Nanobody designs against a Bacillaceae TetR/AcrR family regulator

The target, a TetR/AcrR family transcriptional regulator from Bacillaceae (possibly one domain of it): MEVQTSQNTADKIKAVSLSLFARKGFEGTSLAEIASRVGIKKPSLYAHFKNKEDIFLAVIDKVMADYIAYFETVANKLVNRQAEEKLFILLKENTDYLRDEELGLIWKRMMLFPHETLKEKLKEKFLASEEKMTGTILAILKELKEDGIIQENTEEVLDAYYCLMDGTFEQVFYYPEIEHKRRLQHSWQVFWKGIKR

The starting binder, a 122-residue nanobody: QVQLQESGGGLVQAGGSLRLSCAASGSISRGSIMGWYRQAPGKEREFVATITRSGLTDYADSVKGRFTISRDNAKNTVYLQMNSLKPEDTAVYYCAVINFNVFSDKPSYIYWGQGTQVTVSS

Co-folded model of the target and the binder:
Amino acid sequence: MEVQTSQNTADKIKAVSLSLFARKGFEGTSLAEIASRVGIKKPSLYAHFKNKEDIFLAVIDKVMADYIAYFETVANKLVNRQAEEKLFILLKENTDYLRDEELGLIWKRMMLFPHETLKEKLKEKFLASEEKMTGTILAILKELKEDGIIQENTEEVLDAYYCLMDGTFEQVFYYPEIEHKRRLQHSWQVFWKGIKR
Amino acid sequence: QVQLQESGGGLVQAGGSLRLSCAASGSISRGSIMGWYRQAPGKEREFVATITRSGLTDYADSVKGRFTISRDNAKNTVYLQMNSLKPEDTAVYYCAVINFNVFSDKPSYIYWGQGTQVTVSS
Repeated sequence: MEVQTSQNTADKIKAVSLSLFARKGFEGTSLAEIASRVGIKKPSLYAHFKNKEDIFLAVIDKVMADYIAYFETVANKLVNRQAEEKLFILLKENTDYLRDEELGLIWKRMMLFPHETLKEKLKEKFLASEEKMTGTILAILKELKEDGIIQENTEEVLDAYYCLMDGTFEQVFYYPEIEHKRRLQHSWQVFWKGIKR
Repeated sequence: QVQLQESGGGLVQAGGSLRLSCAASGSISRGSIMGWYRQAPGKEREFVATITRSGLTDYADSVKGRFTISRDNAKNTVYLQMNSLKPEDTAVYYCAVINFNVFSDKPSYIYWGQGTQVTVSS
């Protein structure tokens, strides 16, 4: 007889915790509040997680893994597109994905305002995620270069593309969706003109 | 969990049109990809079309130009407009949702509808 896993409870804890961490931050969220929102007693949390940091890092791991999975899923849907379209579509789809209020807030906290005691662990996770995306972006840039569409150093283009992605993400917090889409389009147009032959 | 309700199937003459709808309820993530698959008798379930929240579409070669997928994000509803139907399009059509940001041990999770029969007579 297999022991019944507590997968459903651990998943509820993470889902509730994502919402609380996004809205109140790491320090502003208590284990008691998490337990209350899940509908369990606080000791039941410890059956699944060692402490609040353990919960937070598990949430971040899932959020980052799913972001990369979405990025790769979209990239795979682009195999029949022109290489120059792929970078724009990836920029647009990733920005749309992160437009979710709670996902956007947790990404912002992780990237810009990491809690001091978690800062180095979060940097390590961010850089590991970035390495995974880099392979996909470089493959597209290699295709563009082999086809003679760009001449620029791919490392320089990669750095600029990440800057554009980060900037368009941050604009999500300041502009209405319609204006943000216009700004994204204009930023892409200028970027593309700067790198095409 | 996600619940999917399909409608719009039926019997139609070759060359005709049908519009399928699928309303999704429950925990639909913003990263969800919605779509349609179909299964003809004695065959494996095959991809028909998908659409992302932002409207990026993907179609099987056999339906390009004849079928149009769309979605209403406010209603969590996906549609499939099927024009110029052929007897080869006869199948049970399944609505699908691919959810990201689902907290589980599985990396992604596909939810399926019950299916709706489309029959194209010659």

The site is mostly helical. The nanobody's CDR3 reaches a patch formed by target Lys14, Ala15, Leu18, Val59 and Lys62, and runs past Asp66, Tyr70 and Tyr97. CDR2 meets target Lys77, Leu78, Ile89 and Glu93, while CDR1 lies against Tyr70, Lys77, Arg99 and Asp100. Numbering is sequential along each chain and follows no antibody scheme. All structures and outcomes here come from computer prediction, and none has been measured.

Mutant 1. If T57E, F103W and D105Y are introduced into the starting binder, binding is predicted to improve. In CDR3, Trp103 occupies much the same patch as Phe103 did, against target Lys14, Ala15, Leu18, Val59 and Lys62, though it gives up Asp11. Aliphatic residues and lysine stems plausibly suit a broad ring. Binder Asp105 had no stable partner, whereas Tyr105 touches target Gln4 and Gln7 and hydrogen bonds with Gln4 and, through backbone, Asp11. In CDR2, Glu57 turns a faint contact with target Arg81 into a backbone hydrogen bond. Binder Arg30 also gains a salt bridge to target Asp96, and binder Tyr109 a hydrogen bond to target Asp66. The credit cannot be divided, and all three edits pass into the current lead.

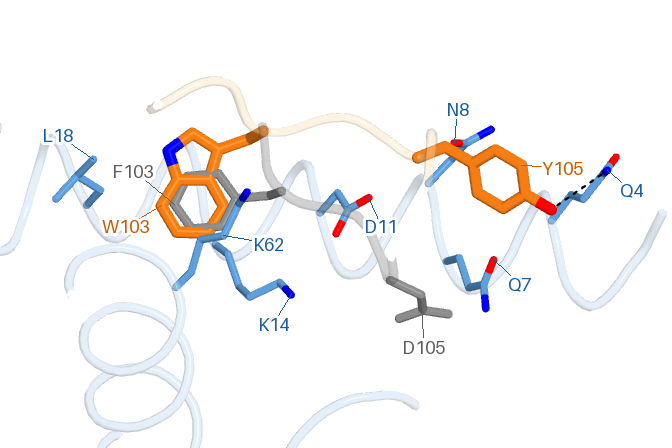
F103W and D105Y near target Gln4, Asp11, Lys14, Leu18 and Lys62, with old side chains in gray, new ones in orange and target residues in blue. In every panel, a dashed line is a polar contact in that particular model; the text counts only contacts that most of the models share.

Mutant 2. In terms of binding the target, R53P with Y109G presumably makes the binder far inferior to the current lead. Arg53 in CDR2 only grazed target Asp96, while Tyr109 in CDR3 hydrogen bonded to target Asp66 and rested against Ala69. The mutant cannot be placed reliably on the target, so its contacts are unknown. Proline restricts a backbone and glycine loosens it, and either could disturb a loop. Both edits are dropped.

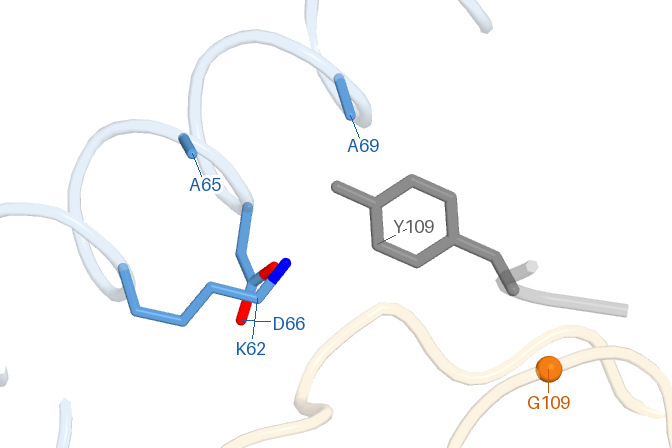
Y109G beside target Lys62, Ala65, Asp66 and Ala69.

Mutant 3. The pairing of G31A and Y109F is worth a look, because it is predicted to impair binding severely. No dependable binding mode emerges. Phe109 lacks the hydroxyl with which tyrosine can bond to target Asp66. Gly31 in CDR1 sat at the edge of contact with target Tyr70 and Tyr97, where even a methyl group might crowd the interface or strain the loop. Neither edit is tested alone, so the cause stays open and the current lead stands.

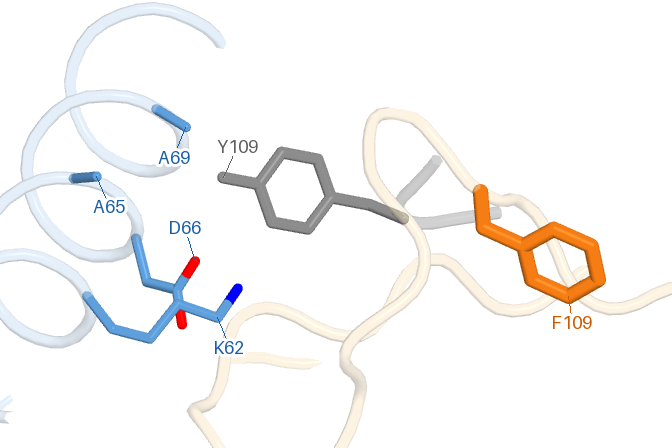
Y109F with target Lys62, Ala65, Asp66 and Ala69.

Mutant 4. If I33Y, L56R and Y105V are made together, binding is expected to weaken sharply. The complex becomes too uncertain to read, but each original residue had a role. Ile33 in CDR1 lay against target Tyr70 and Lys77, Leu56 in CDR2 against Leu78, Ile89 and Glu93, and Tyr105 against residues near the target's N-terminus. Added bulk at 33, a charge beside hydrophobic residues at 56 and a shorter reach at 105 are all plausible costs. None is kept.

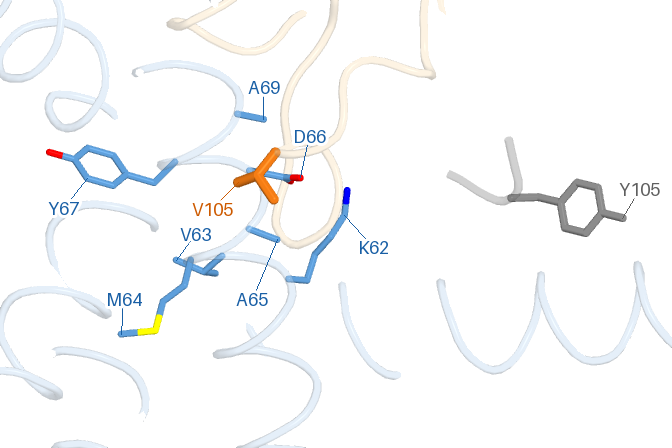
Y105V, with the mutant overlaid on the earlier design's pose, shown with target Lys62, Val63, Asp66 and Ala69.

Mutant 5. S108P alone presumably leaves the binder far inferior to the current lead in binding. Ser108 in CDR3 had no lasting contact with the target, yet the mutant has no trustworthy pose. Lost contacts at this position therefore cannot explain the result. A second proline directly after binder Pro107 may keep the loop from taking the shape that presents Trp103 and Tyr105. Serine stays.

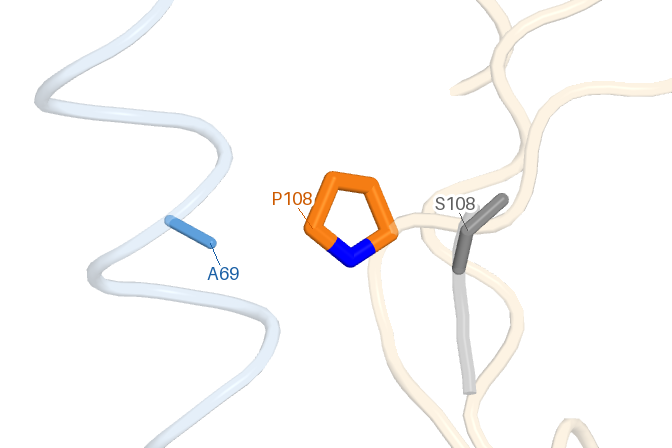
S108P near target Ala69, with the mutant superimposed on the earlier design's pose.

Mutant 6. I33M with E57D deserves a look, because modelled binding falls steeply. Both edits seem mild, but the binder no longer finds a convincing position on the target. Methionine replaces the compact, branched Ile33 against target Tyr70 and Lys77 with a longer, more flexible chain. Asp57 keeps the charge of Glu57, whose bond to target Arg81 involved backbone. A poorer fit at 33 is a reasonable guess, though unproven, and the current lead is unchanged.

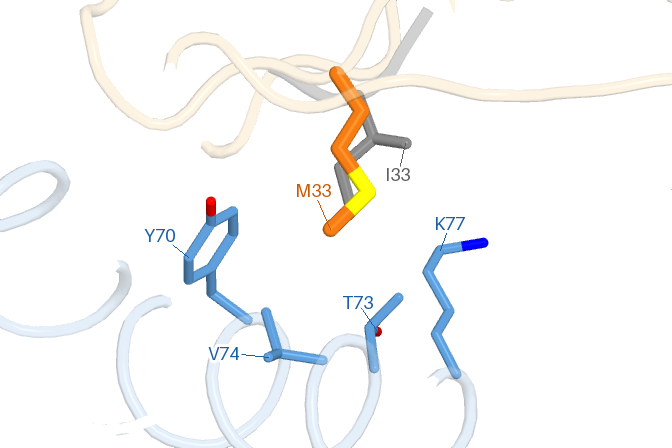
I33M among target Tyr70, Thr73, Val74 and Lys77.

Mutant 7. If V102N is introduced, binding is predicted to strengthen. In the current lead, Val102 of CDR3 only brushes target Lys62 and Asp66. Asn102 restores a backbone hydrogen bond to Lys62 that the starting binder had. Asparagine tolerates backbone angles that valine disfavors, so it may help the loop settle, and its polarity suits these charged neighbors. Binder Tyr105 also shifts, trading its packing against target Gln4 and Gln7 for Lys12. This mutant becomes the current lead.

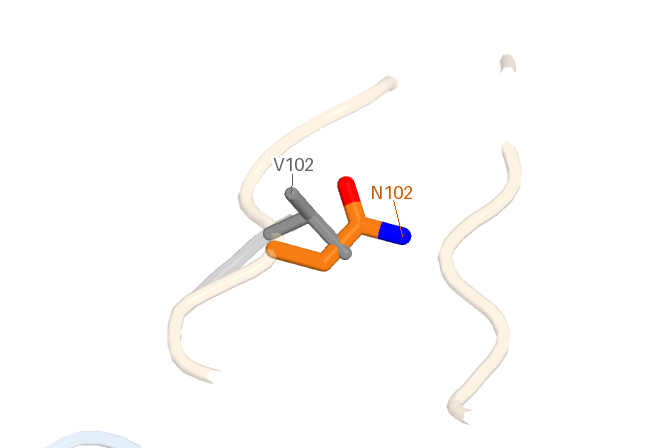
V102N, with no target residue near enough to be drawn.

Mutant 8. For binding the target, S29T with N99L presumably makes the binder superior to the current lead. Neither position 29 in CDR1 nor position 99 in CDR3 holds a steady contact with the target, before or after. The contacts do not explain the gain, although an indirect effect on loop shape is possible. Both edits are carried forward.

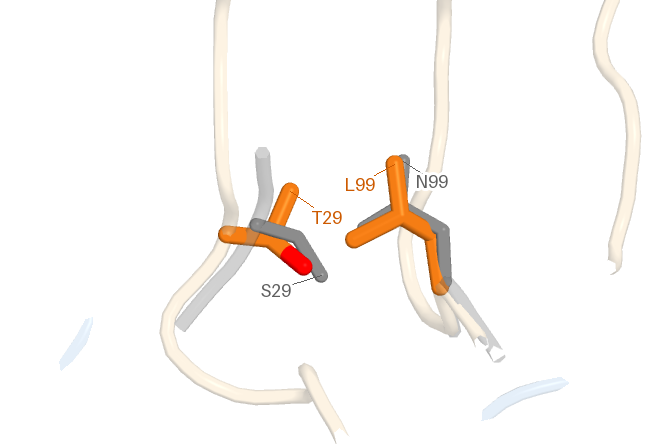
S29T and N99L, with no target residue within drawing range.

Mutant 9. I33L is worth examining, because it is predicted to impair binding. Leu33 meets the same target residues as Ile33, Tyr70 and Lys77. Elsewhere, binder Arg30 loses a hydrogen bond to the backbone of target Asp96, and binder Phe100 loses touch with target Tyr97. Leucine is the same size as isoleucine but branches farther from the backbone, so the position appears sensitive to shape. That reading also fits the mutants carrying tyrosine and methionine here. Ile33 is retained.

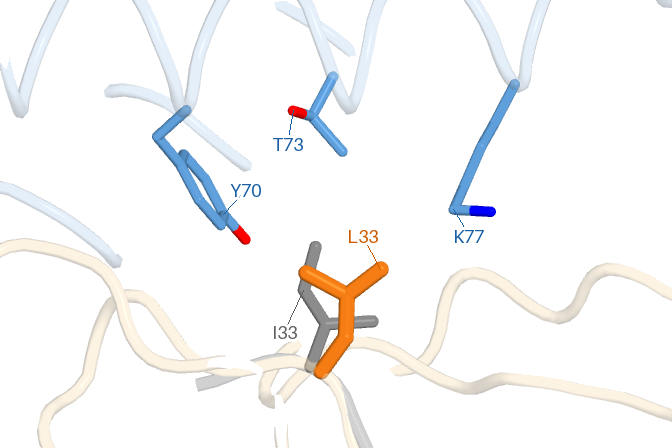
I33L next to target Tyr70, Thr73 and Lys77.

Mutant 10. If L56R and D58R are introduced into CDR2, predicted binding weakens greatly. Leu56 covered the hydrophobic target residues Leu78 and Ile89, and Asp58 formed a salt bridge with target Lys77. No reliable pose remains. The likely reason is that one arginine brings charge to a greasy spot while the other replaces attraction to Lys77 with repulsion. Both edits are set aside.

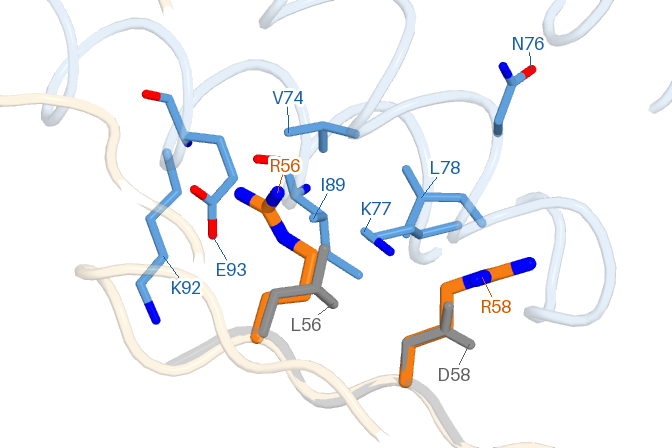
L56R and D58R by target Lys77, Leu78, Ile89 and Glu93, with the mutant laid over the earlier design's pose.

Mutant 11. D58W on its own presumably makes the binder far inferior to the current lead at binding the target. Trp58 still leans against target Lys77 but cannot form the salt bridge that Asp58 did. A new contact between binder Leu56 and target Glu93 does not compensate. This single edit suggests that the negative charge matters more here than added surface, in agreement with mutant 10. Asp58 stays.

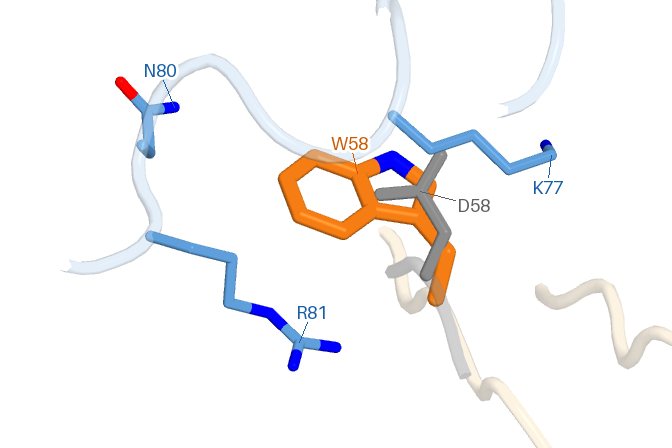
D58W alongside target Lys77, Asn80 and Arg81.

Mutant 12. The CDR3 combination K106E, P107G and Y109D merits a look, because it improves computed binding. The edited residues themselves scarcely meet the target. Glu106 just reaches target Asn8 where Lys106 had no partner, and position 107 stays out of contact. Asp109 has no steady partner either, but Tyr109 by now only skimmed target Asp66, so its hydrogen bond is evidently dispensable in this setting. Binder Tyr105 gains a backbone hydrogen bond to target Asn8 and packing against Asp11, perhaps because glycine lets the loop relax. Binder Asn101 loses its backbone bond to target Asp66. The Arg30 and Phe100 contacts lost in mutant 9 vanish here too, so their loss alone is unlikely to explain that result. All three edits join the current lead.

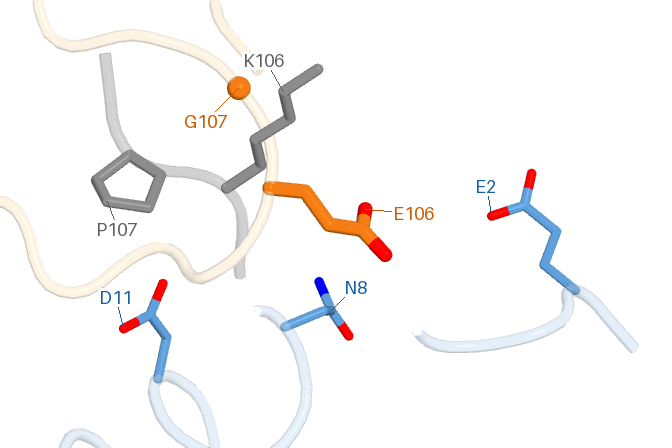
K106E and P107G near target Glu2, Asn8 and Asp11.

Mutant 13. If F100Y, N102L and Y105R are placed in CDR3, binding is expected to become much weaker. Phe100 sat against target Ala69, Tyr70 and Thr73, Asn102 made the backbone bond to Lys62, and Tyr105 engaged Asn8, Asp11 and Lys12. The mutant's placement is too doubtful to show new contacts. A hydroxyl at 100 may not fit, leucine at 102 removes a polar group, and arginine at 105 could be repelled by target Lys12. The current lead holds.

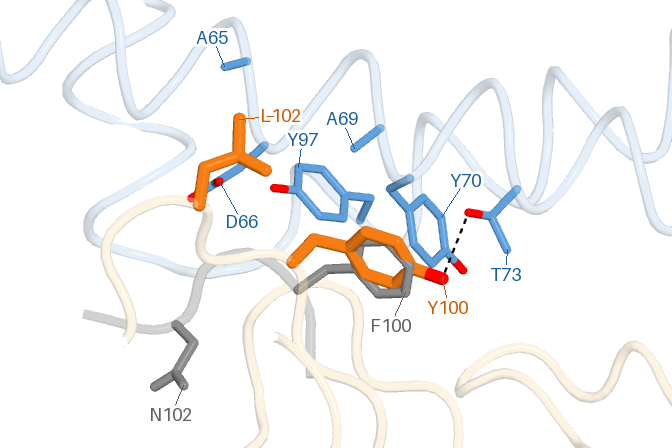
F100Y and N102L with target Asp66, Ala69, Tyr70, Thr73 and Tyr97.

Mutant 14. In binding terms, N102S with W103F presumably leaves the binder far inferior to the current lead. Ser102 loses the backbone bond to target Lys62 and only grazes that residue and Asp66, so polarity alone seems insufficient. Phe103 keeps target Lys14, Ala15, Leu18 and Lys62 but misses Val59 and Val63, both of which Trp103 reaches. Binder Tyr105 slips off target Asp11, while binder Arg30 regains its backbone bond to Asp96. The smaller ring probably fills the patch less well, but the two effects are not separated. Neither edit is adopted.

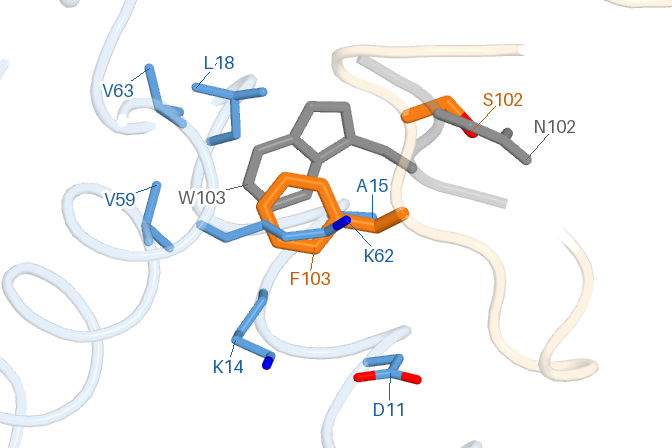
W103F and N102S, with target Lys14, Ala15, Leu18, Val59, Lys62 and Val63.

Mutant 15. E57T, N102L and Y105F are worth a look together, because they are predicted to impair binding heavily. Thr57 preserves the backbone bond to target Arg81, so that bond does not require glutamate. Leu102 loses the bond to target Lys62 and is left brushing Asp66. Phe105 keeps target Asp11 but leaves Asn8 and Lys12 for Lys14, Ala15 and Lys62, and binder Trp103 loses target Val63. The more hydrophobic ring may be intruding on the tryptophan's patch. The edits are discarded.

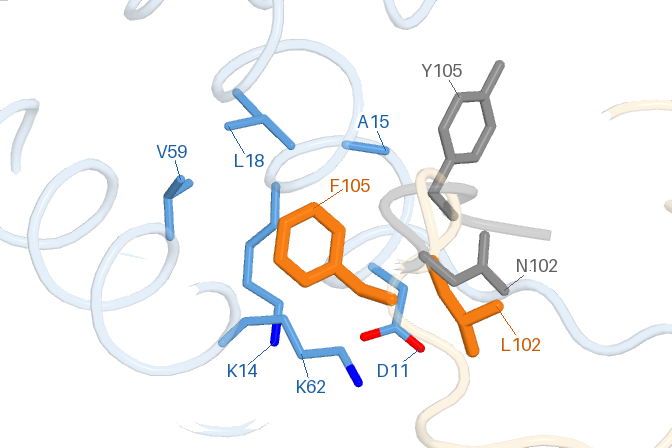
Y105F and N102L by target Asp11, Lys14, Ala15 and Lys62, with the old binder overlaid on the new pose.

Mutant 16. If F100V, Y105A and E106K are introduced, binding is predicted to weaken greatly. Val100 still touches target Ala69 and Tyr70 but falls short of Thr73. Ala105 has none of the tyrosine's contacts, and Lys106 loses the faint touch on target Asn8. Binder Asn101 picks up target Asp66, but binder Ile33 and Asp58 both lose their packing against target Lys77. Shrinking two aromatic residues probably loosens the fit well beyond CDR3. These edits are not kept.

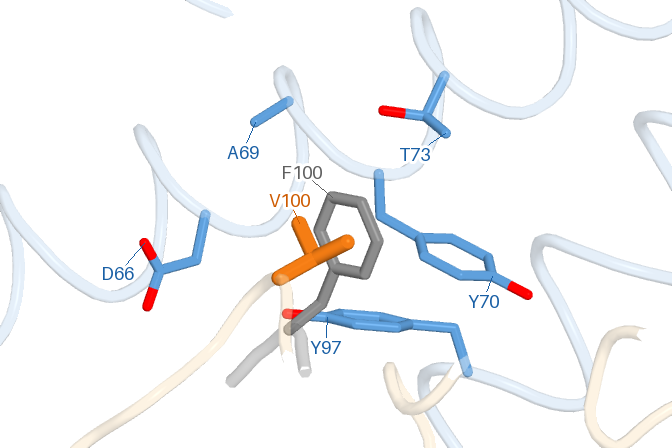
F100V among target Asp66, Ala69, Tyr70, Thr73 and Tyr97.

The best design overall is mutant 12, which carries S29T, T57E, N99L, V102N, F103W, D105Y, K106E, P107G and Y109D. It is predicted to bind far better than the starting nanobody, and its interface is modelled with confidence.

The final sequence: QVQLQESGGGLVQAGGSLRLSCAASGSITRGSIMGWYRQAPGKEREFVATITRSGLEDYADSVKGRFTISRDNAKNTVYLQMNSLKPEDTAVYYCAVILFNNWSYEGSDIYWGQGTQVTVSS

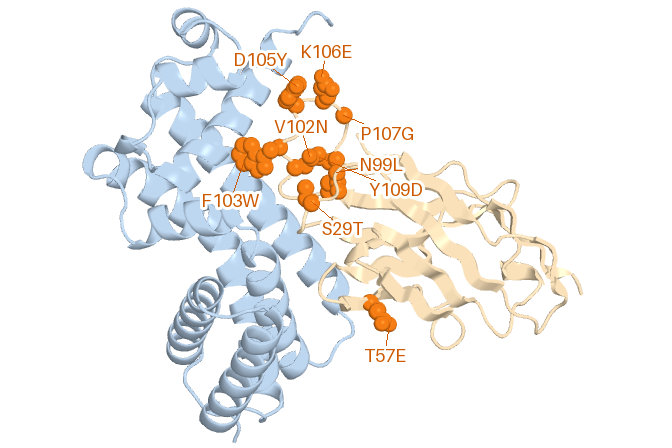
The whole final complex, with the target in pale blue, the binder in pale orange and side chains that differ from the start as orange spheres.

Against this target, the predictions favor a CDR3 with three aromatic anchors. Trp103 covers the patch around target Leu18, Val59 and Val63, Tyr105 lies against Asp11 and Lys12, and Phe100 meets Ala69, Tyr70 and Thr73. The support for each comes from combined edits. Between them, asparagine is the preferred residue at 102, where it accompanies a backbone bond to target Lys62.

Single edits give the clearest case for two residues around target Lys77: the branched Ile33 for shape and the acidic Asp58 for the salt bridge. The favored design also keeps a hydrophobic Leu56 over target Leu78 and Ile89, and Arg30 paired with target Asp96 and Glu177. The small hydroxyl residues Thr50, Thr52 and Ser54 hydrogen bond to target Lys77 or Glu93, though they are never varied.

The predictions disfavor losing the charge at 58, reshaping 33, placing arginine at 56, shrinking the aromatic anchors and putting proline at 108. Positions with little or no target contact can still help or harm, probably through loop shape, and the gains seen there come with Thr29 and Leu99 as a pair and with Glu106, Gly107 and Asp109 as a set.